# Editing a minibinder against a VRR-NUC domain-containing protein

The target was a VRR-NUC domain-containing protein: MKESEIERYFIWAVMRRGGVAYKFVSPTQRGVSDRVACMPNGETWFVELKTKEGRLAPLQKIFAAEMQRLNQNYICLWTTEGVDEWASRYDLTKMKQPTSSLNATEP

The starting binder was: MSKLIYIELKPSKNVSASIAREFRELLRRRRNGDVPEVIKEAKKLARDTDYVVIFELDGDTLRVYIYTKEELLQ

Co-folded model of the target and the binder:
């Protein structure tokens, strides 16, 4: 599968779950992830999209480490199955219900 | 869709065997959990032990790379 195909799939998978996957470009920081996915439950992910031929470059590893240090979410996704496994937490049937039990002080 | 996740732990040569075992045990218990939650717990362990983790999800296999901070900054 080409990287462009997994990236297109990722954008769709995020969108159909109520999120947006923005293209991430930094003119001053190298190694940033391909996308930033903003999910409707308030979770944000920095996502690198790879194929079987790809691997994280050293600068990409540095960016990933910085995201961990800052307690941000970072993942590298390789396949449409992996996208679906990651995205299943955000399935609309799981997120359409109000989180009132959590907002009602459920610890 | 499947909730069964296979874990592939990839500690660097600078990571102690005991730390690698802590990650393996944590992640093995979470094979049936959602991937974002598994990552959250592994990130907490990495912070508590002062290691860096990077996650790759390849199909149903979650690869967890573990590094020391020093080796990534060189």
């Amino acid at each position: 599968m080409k990287e462009s195909e997994i990236e297109r799939y990722f954008i769709w998978a995020v969108m159909r779950r109520g999120g947006v996957a923005y293209k991430f470009v930094s003119p001053t920081q190298r190694g940033v992830s391909d996308r930033v996915a903003c999910m409707p439950n308030g979770e944000t992910w920095f996502v690198e999209l790879k194929t079987k031929e790809g691997r994280l470059a050293p600068l990409q590893k540095i960016f990933a480490a910085e995201m961990q240090r800052l307690n941000q979410n970072y993942i590298c996704l390789w396949t449409t199955e992996g996208v679906d496994e990651w995205a299943s937490r955000y399935d609309l049937t799981k997120m359409k219900q109000p989180t009132s039990s959590l907002n009602a002080t459920e610890p | 869709m499947s909730k069964l996740i296979y874990i592939e732990l990839k500690p660097s040569k600078n990571v102690s065997a005991s730390i690698a075992r802590e990650f393996r045990e944590l992640l093995r218990r979470r094979r049936n959990g959602d991937v974002p939650e598994v990552i959250k717990e592994a990130k907490k362990l990495a912070r508590d032990t002062d290691y860096v983790v990077i996650f790759e999800l390849d199909g149903d296999t979650l690869r967890v790379y573990i590094y020391t901070k020093e080796e990534l900054l060189q």

All structures and binding effects described here, however plausible, were computed rather than measured.

## Step 1: leucine in place of Phe55

Binder Phe55, in strand 2, shared a backbone hydrogen bond with target Cys76. Leucine was predicted to impair binding severely, and no reliable pose emerged. Since leucine offers the same backbone groups, that bond did not explain the loss.

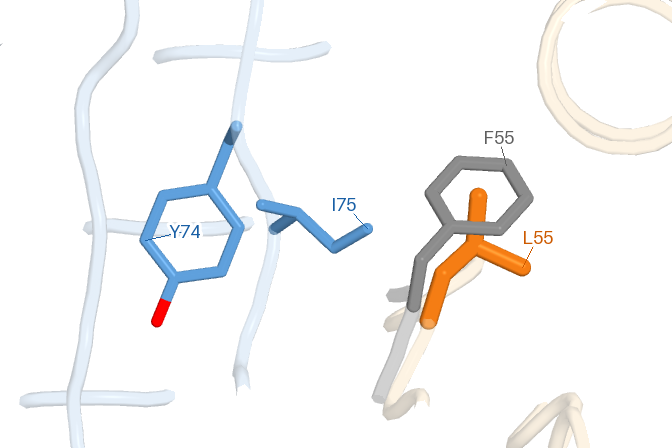
Leucine (orange) in place of Phe55 (gray), with target Tyr74 and Ile75 (blue). Only one of the repeated predictions is pictured each time, with dashes for its possible hydrogen bonds; the text counts only contacts that most of the models share.

## Step 2: tryptophan in place of Glu37, Phe55 and Tyr67

Besides Phe55, these edits replaced Glu37 in helix 2, salt-bridged to target Arg89, and Tyr67 in strand 3, which lay against target Lys61. The predicted effect was strongly negative. The binder could not be placed reliably, perhaps because of the added bulk.

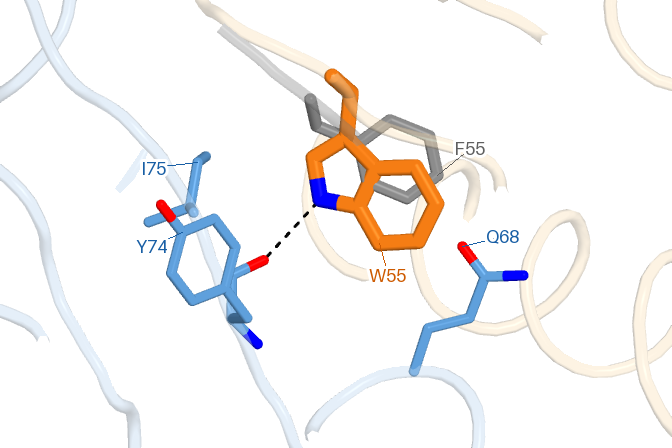
Tryptophan in place of Phe55, with target Gln68, Tyr74 and Ile75.

## Step 3: isoleucine in place of Phe55

Isoleucine alone replaced the binder residue paired with target Cys76. The modelled interface deteriorated sharply. Although isoleucine generally suits strands, no dependable pose remained to show why.

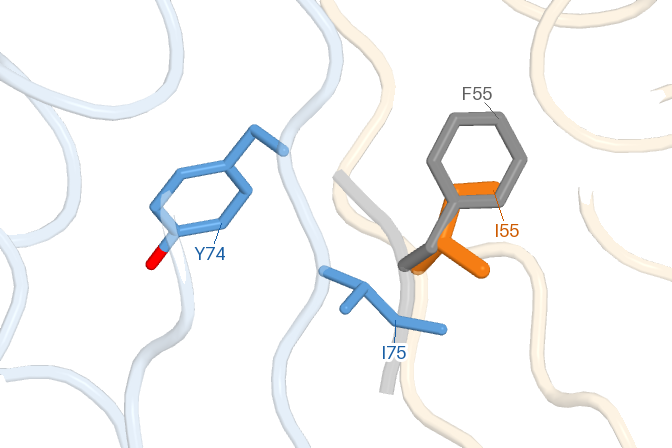
Isoleucine in place of Phe55, with target Tyr74 and Ile75.

## Step 4: aspartate in place of Lys43, leucine in place of Asp58 and Arg63

Lys43 in helix 2 hydrogen-bonded to target Gln72 and Asn73. Binder Asp58 rested on target Trp78, which binder Arg63 only grazed. The edits were predicted to destabilize the complex greatly, leaving its geometry uncertain. Losing lysine's hydrogen-bond donor may have contributed.

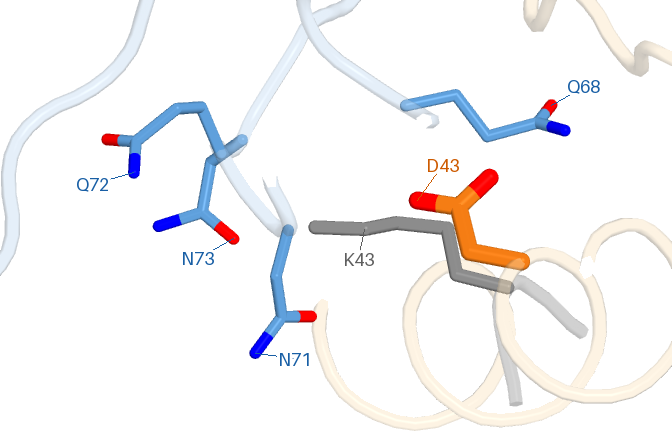
Aspartate in place of Lys43, with target Gln68, Asn71, Gln72 and Asn73.

## Step 5: tyrosine in place of Met1

The binder's first residue had no lasting target contact. Tyrosine there had a strongly negative predicted effect and gave no trustworthy pose. No contact explained this, so the starting pose may simply have been fragile.

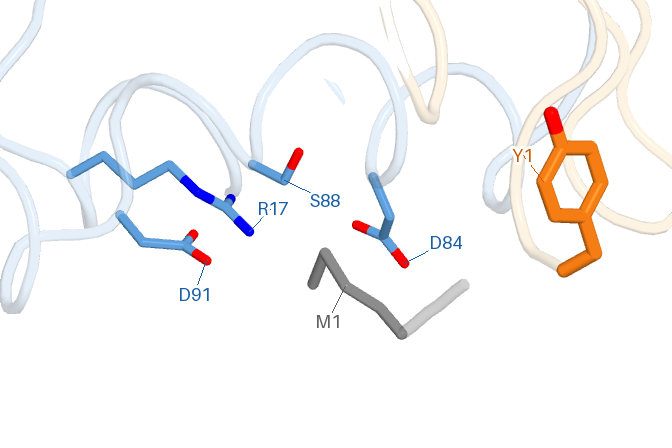
Tyrosine in place of Met1, overlaid on the earlier pose, with target Arg17, Asp84, Ser88 and Asp91.

## Step 6: serine in place of Arg47 and Asp58, phenylalanine in place of Val52

Arg47 in helix 2 brushed target Gln68 and Asn71, while Val52 and Asp58 in strand 2 touched target Ala65 and Trp78, respectively. The combination was predicted to impair binding greatly. Crowding near Ala65 was conceivable, but no credible pose supported it. The starting design remained the running best.

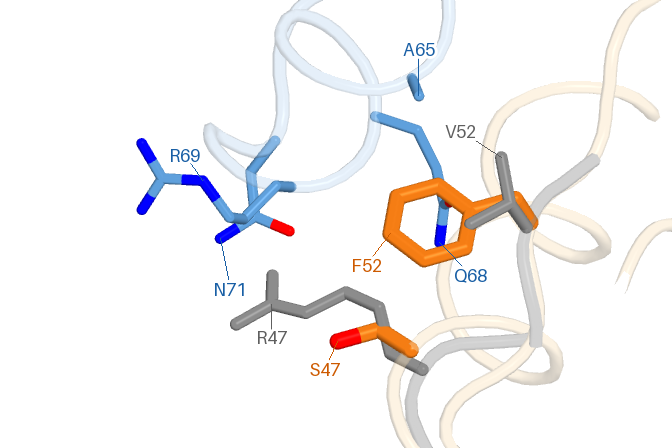
Phenylalanine in place of Val52 and serine in place of Arg47, with target Ala65, Gln68, Arg69 and Asn71.

## Step 7: tyrosine in place of Asp34

Asp34, in the loop before helix 2, formed a salt bridge with target Arg89. Tyrosine was predicted to improve binding greatly and was carried forward.

Tyr34 lay against target Ser88, Arg89 and Lys94 and hydrogen-bonded to Lys94. Binder Pro36 gained contact with target Tyr90, and binder Asp60 no longer sat near the like charge of target Glu81. The ring probably offered the long arginine and lysine side chains more surface than aspartate had.

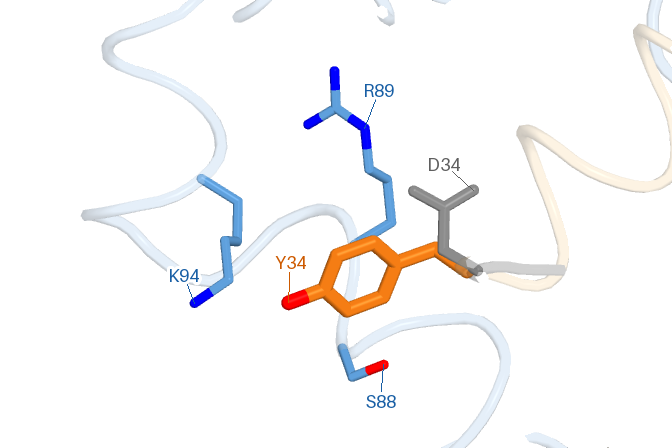
Tyrosine in place of Asp34, with target Ser88, Arg89 and Lys94.

## Step 8: lysine in place of Ala46, proline in place of Arg47, leucine in place of Val53

In helix 2, Ala46 and Arg47 skimmed target Gln68 and Asn71, respectively; the backbone of binder Val53 hydrogen-bonded to Gln68. The modelled interface deteriorated markedly. Leu53 kept that bond, but Lys46 and Pro47 made no persistent contact. Proline may have disturbed the helix, though it was never tested alone.

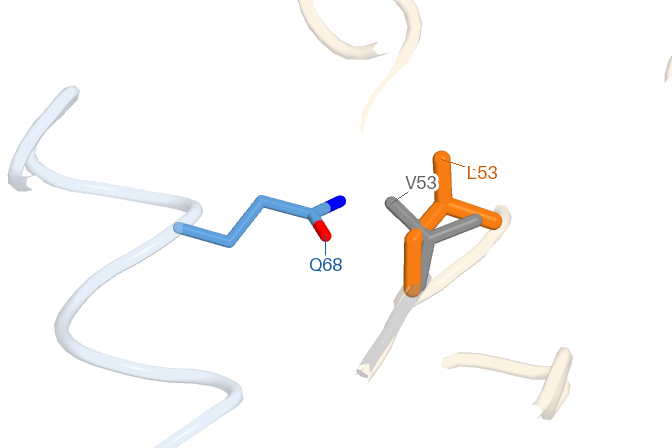
Leucine in place of Val53, with target Gln68.

## Step 9: aspartate in place of Glu37, alanine in place of Val53, valine in place of Leu72

Binder Glu37 touched and salt-bridged target Arg89, Val53 bonded to target Gln68, and Leu72 in helix 3 grazed target Lys61, Ile62 and Ala65. Shortening all three was predicted to stabilize the complex, and this design became the running best.

The salt bridge and backbone bond survived. Val72 settled against Lys61 and Ile62, while binder Tyr67 left Lys61 and binder Lys43 and Arg47 gained packing against Gln68. Together, the smaller side chains may have allowed closer seating.

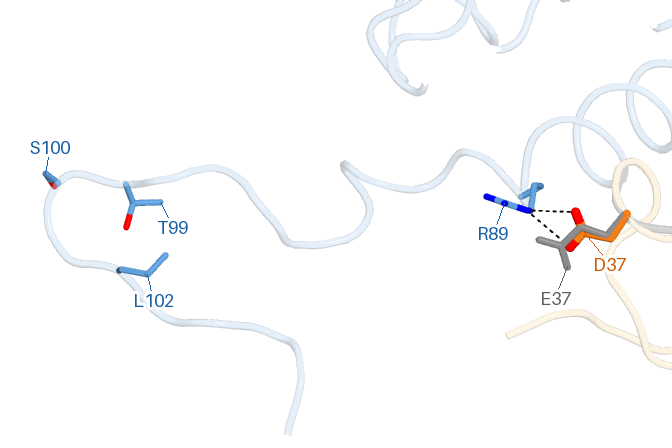
Aspartate in place of Glu37, with target Arg89, Thr99, Ser100 and Leu102.

## Step 10: leucine in place of Tyr34

In the running best, Tyr34 rested on target Ser88 and Arg89. The predicted effect of leucine was negative. Leu34 reached target Arg89 and Lys94 but not Ser88, suggesting that a branched side chain fitted this patch less well than a flat ring.

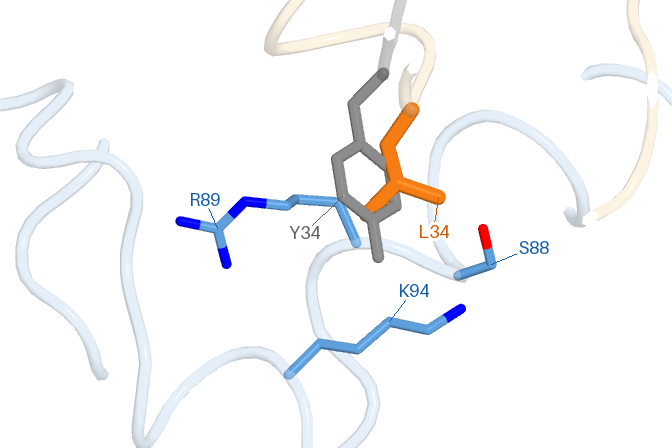
Leucine in place of Tyr34, with target Ser88, Arg89 and Lys94.

## Step 11: histidine in place of Val52

Binder Val52 sat against target Ala65. Histidine was predicted to destabilize the complex substantially. It hydrogen-bonded to target Gln68 instead, and binder Val72 lost contact with target Lys61 and Ile62. The site probably preferred a compact nonpolar group, consistent with step 6.

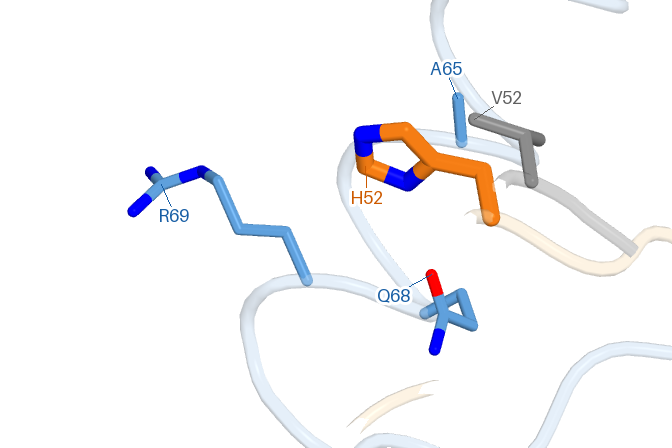
Histidine in place of Val52, with target Ala65, Gln68 and Arg69.

## Step 12: glutamine in place of Tyr34

A flexible amide replaced the ring covering target Ser88 and Arg89. The modelled interface deteriorated greatly. Gln34 found no steady partner, and binder Pro36 and Leu73 parted from target Tyr90 and Ile62, respectively. The ring may therefore have helped seat other parts of the binder.

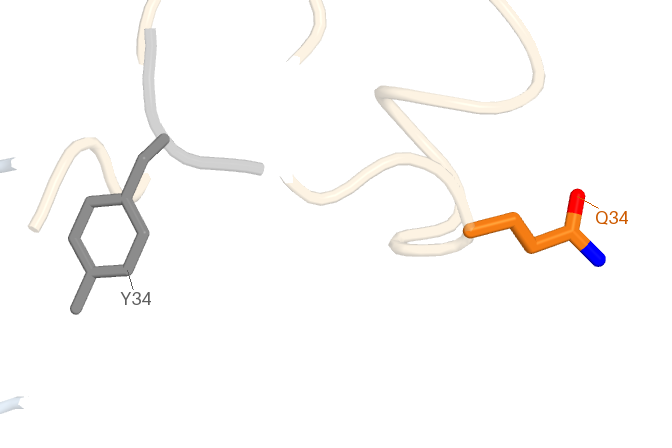
Glutamine in place of Tyr34, with the old binder overlaid on the new pose and no target residue near enough to draw.

## Step 13: serine in place of Tyr34

This edit kept a hydroxyl but removed the ring beside target Ser88 and Arg89. It was predicted to impair binding severely. Ser34 touched only Arg89. With leucine costing less than either polar replacement, broad nonpolar surface seemed to matter most here.

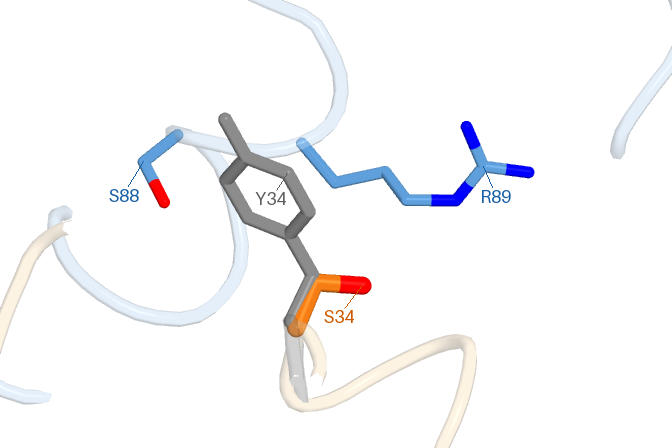
Serine in place of Tyr34, with target Ser88 and Arg89.

## Step 14: serine in place of Lys43

Binder Lys43 lay against target Gln68 and hydrogen-bonded to target Asn71, Asn73 and the Gln72 backbone. With serine the modelled interface improved, and the edit joined the running best.

Ser43 touched and hydrogen-bonded to Gln68, which lost its bond to the backbone of binder Tyr51. Binder Arg47 reached target Arg69, and Tyr34 regained its bond to target Lys94. A short, neutral hydrogen-bond donor may have let helix 2 sit more comfortably.

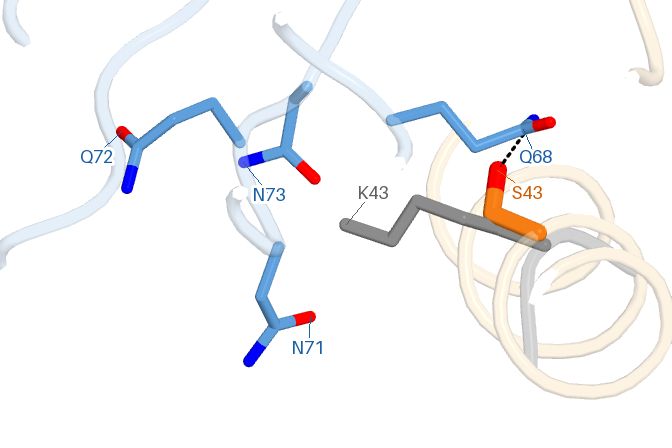
Serine in place of Lys43, with target Gln68, Asn71, Gln72 and Asn73.

## Step 15: alanine in place of Phe55

Binder Phe55 still paired with target Cys76. Alanine left predicted binding essentially unchanged and was not adopted. The backbone bond persisted, though binder Ser43 lost its packing against target Gln68. The ring thus seemed dispensable here; the earlier losses at this position may have reflected side-chain shape or a more fragile design.

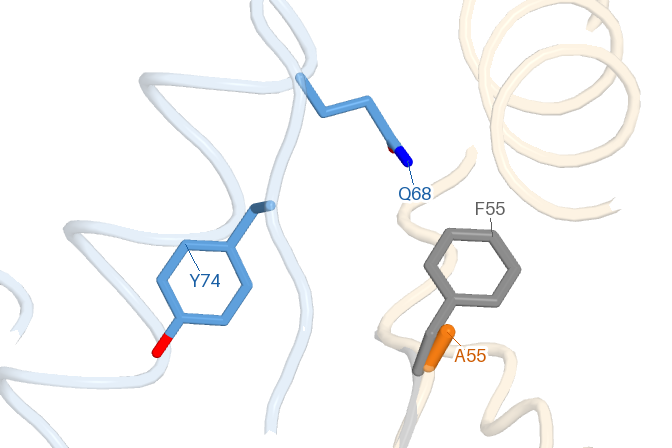
Alanine in place of Phe55, with target Gln68 and Tyr74.

## Step 16: alanine in place of Pro36, glutamate in place of Asp37, arginine in place of Lys40

In helix 2, Pro36 nestled among target Trp45, Trp86, Arg89 and Tyr90, while Asp37 and Lys40 salt-bridged target Arg89 and Glu43, respectively. The predicted effect was negative, and the edits were dropped.

Both bridges survived, but Ala36 lost Trp86 and Tyr90, and Arg40, despite added packing, approached the like charge of Arg89. Either the lost aromatic contacts or the repulsion could have contributed.

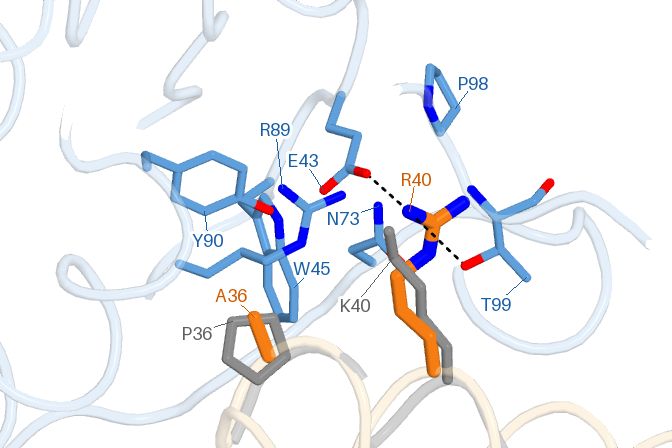
Alanine in place of Pro36 and arginine in place of Lys40, with target residues including Glu43, Trp45, Arg89 and Tyr90.

## The final design

The overall best came from step 14 and carried Tyr34, Asp37, Ser43, Ala53 and Val72. Together these edits were predicted to improve binding greatly over the start.

Its sequence was: MSKLIYIELKPSKNVSASIAREFRELLRRRRNGYVPDVIKEASKLARDTDYVAIFELDGDTLRVYIYTKEEVLQ

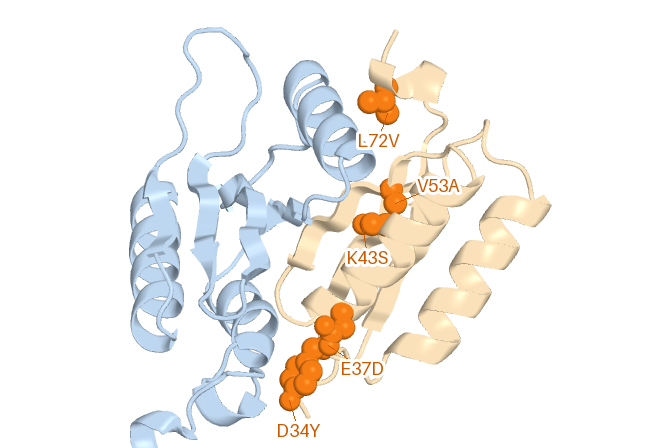
The final complex, with the target pale blue, the binder pale orange and the changed side chains as orange spheres.

## What the target wanted from a binder

The predictions favored a binder strand pairing through the backbone of positions 55 and 57 with target Cys76 and Trp78. Nonpolar side chains accompanied it: Leu57 against target Leu77 and Trp86, and Ile39 against target Trp45 and Ile75.

Around target Arg89, they favored tyrosine at binder position 34, alongside proline at 36, an acid at 37 and lysine at 40 facing target Glu43. Along the target helix from Lys61 to Arg69, they favored compact binder residues: serine at 43, valine at 52 and, tested only together with Asp37, alanine at 53 and valine at 72.

The predictions disfavored small or flexible polar residues at 34 and histidine at 52. Less certainly, since the edits came in groups, they argued against phenylalanine at 52, proline at 47 and positive charge close to target Arg89.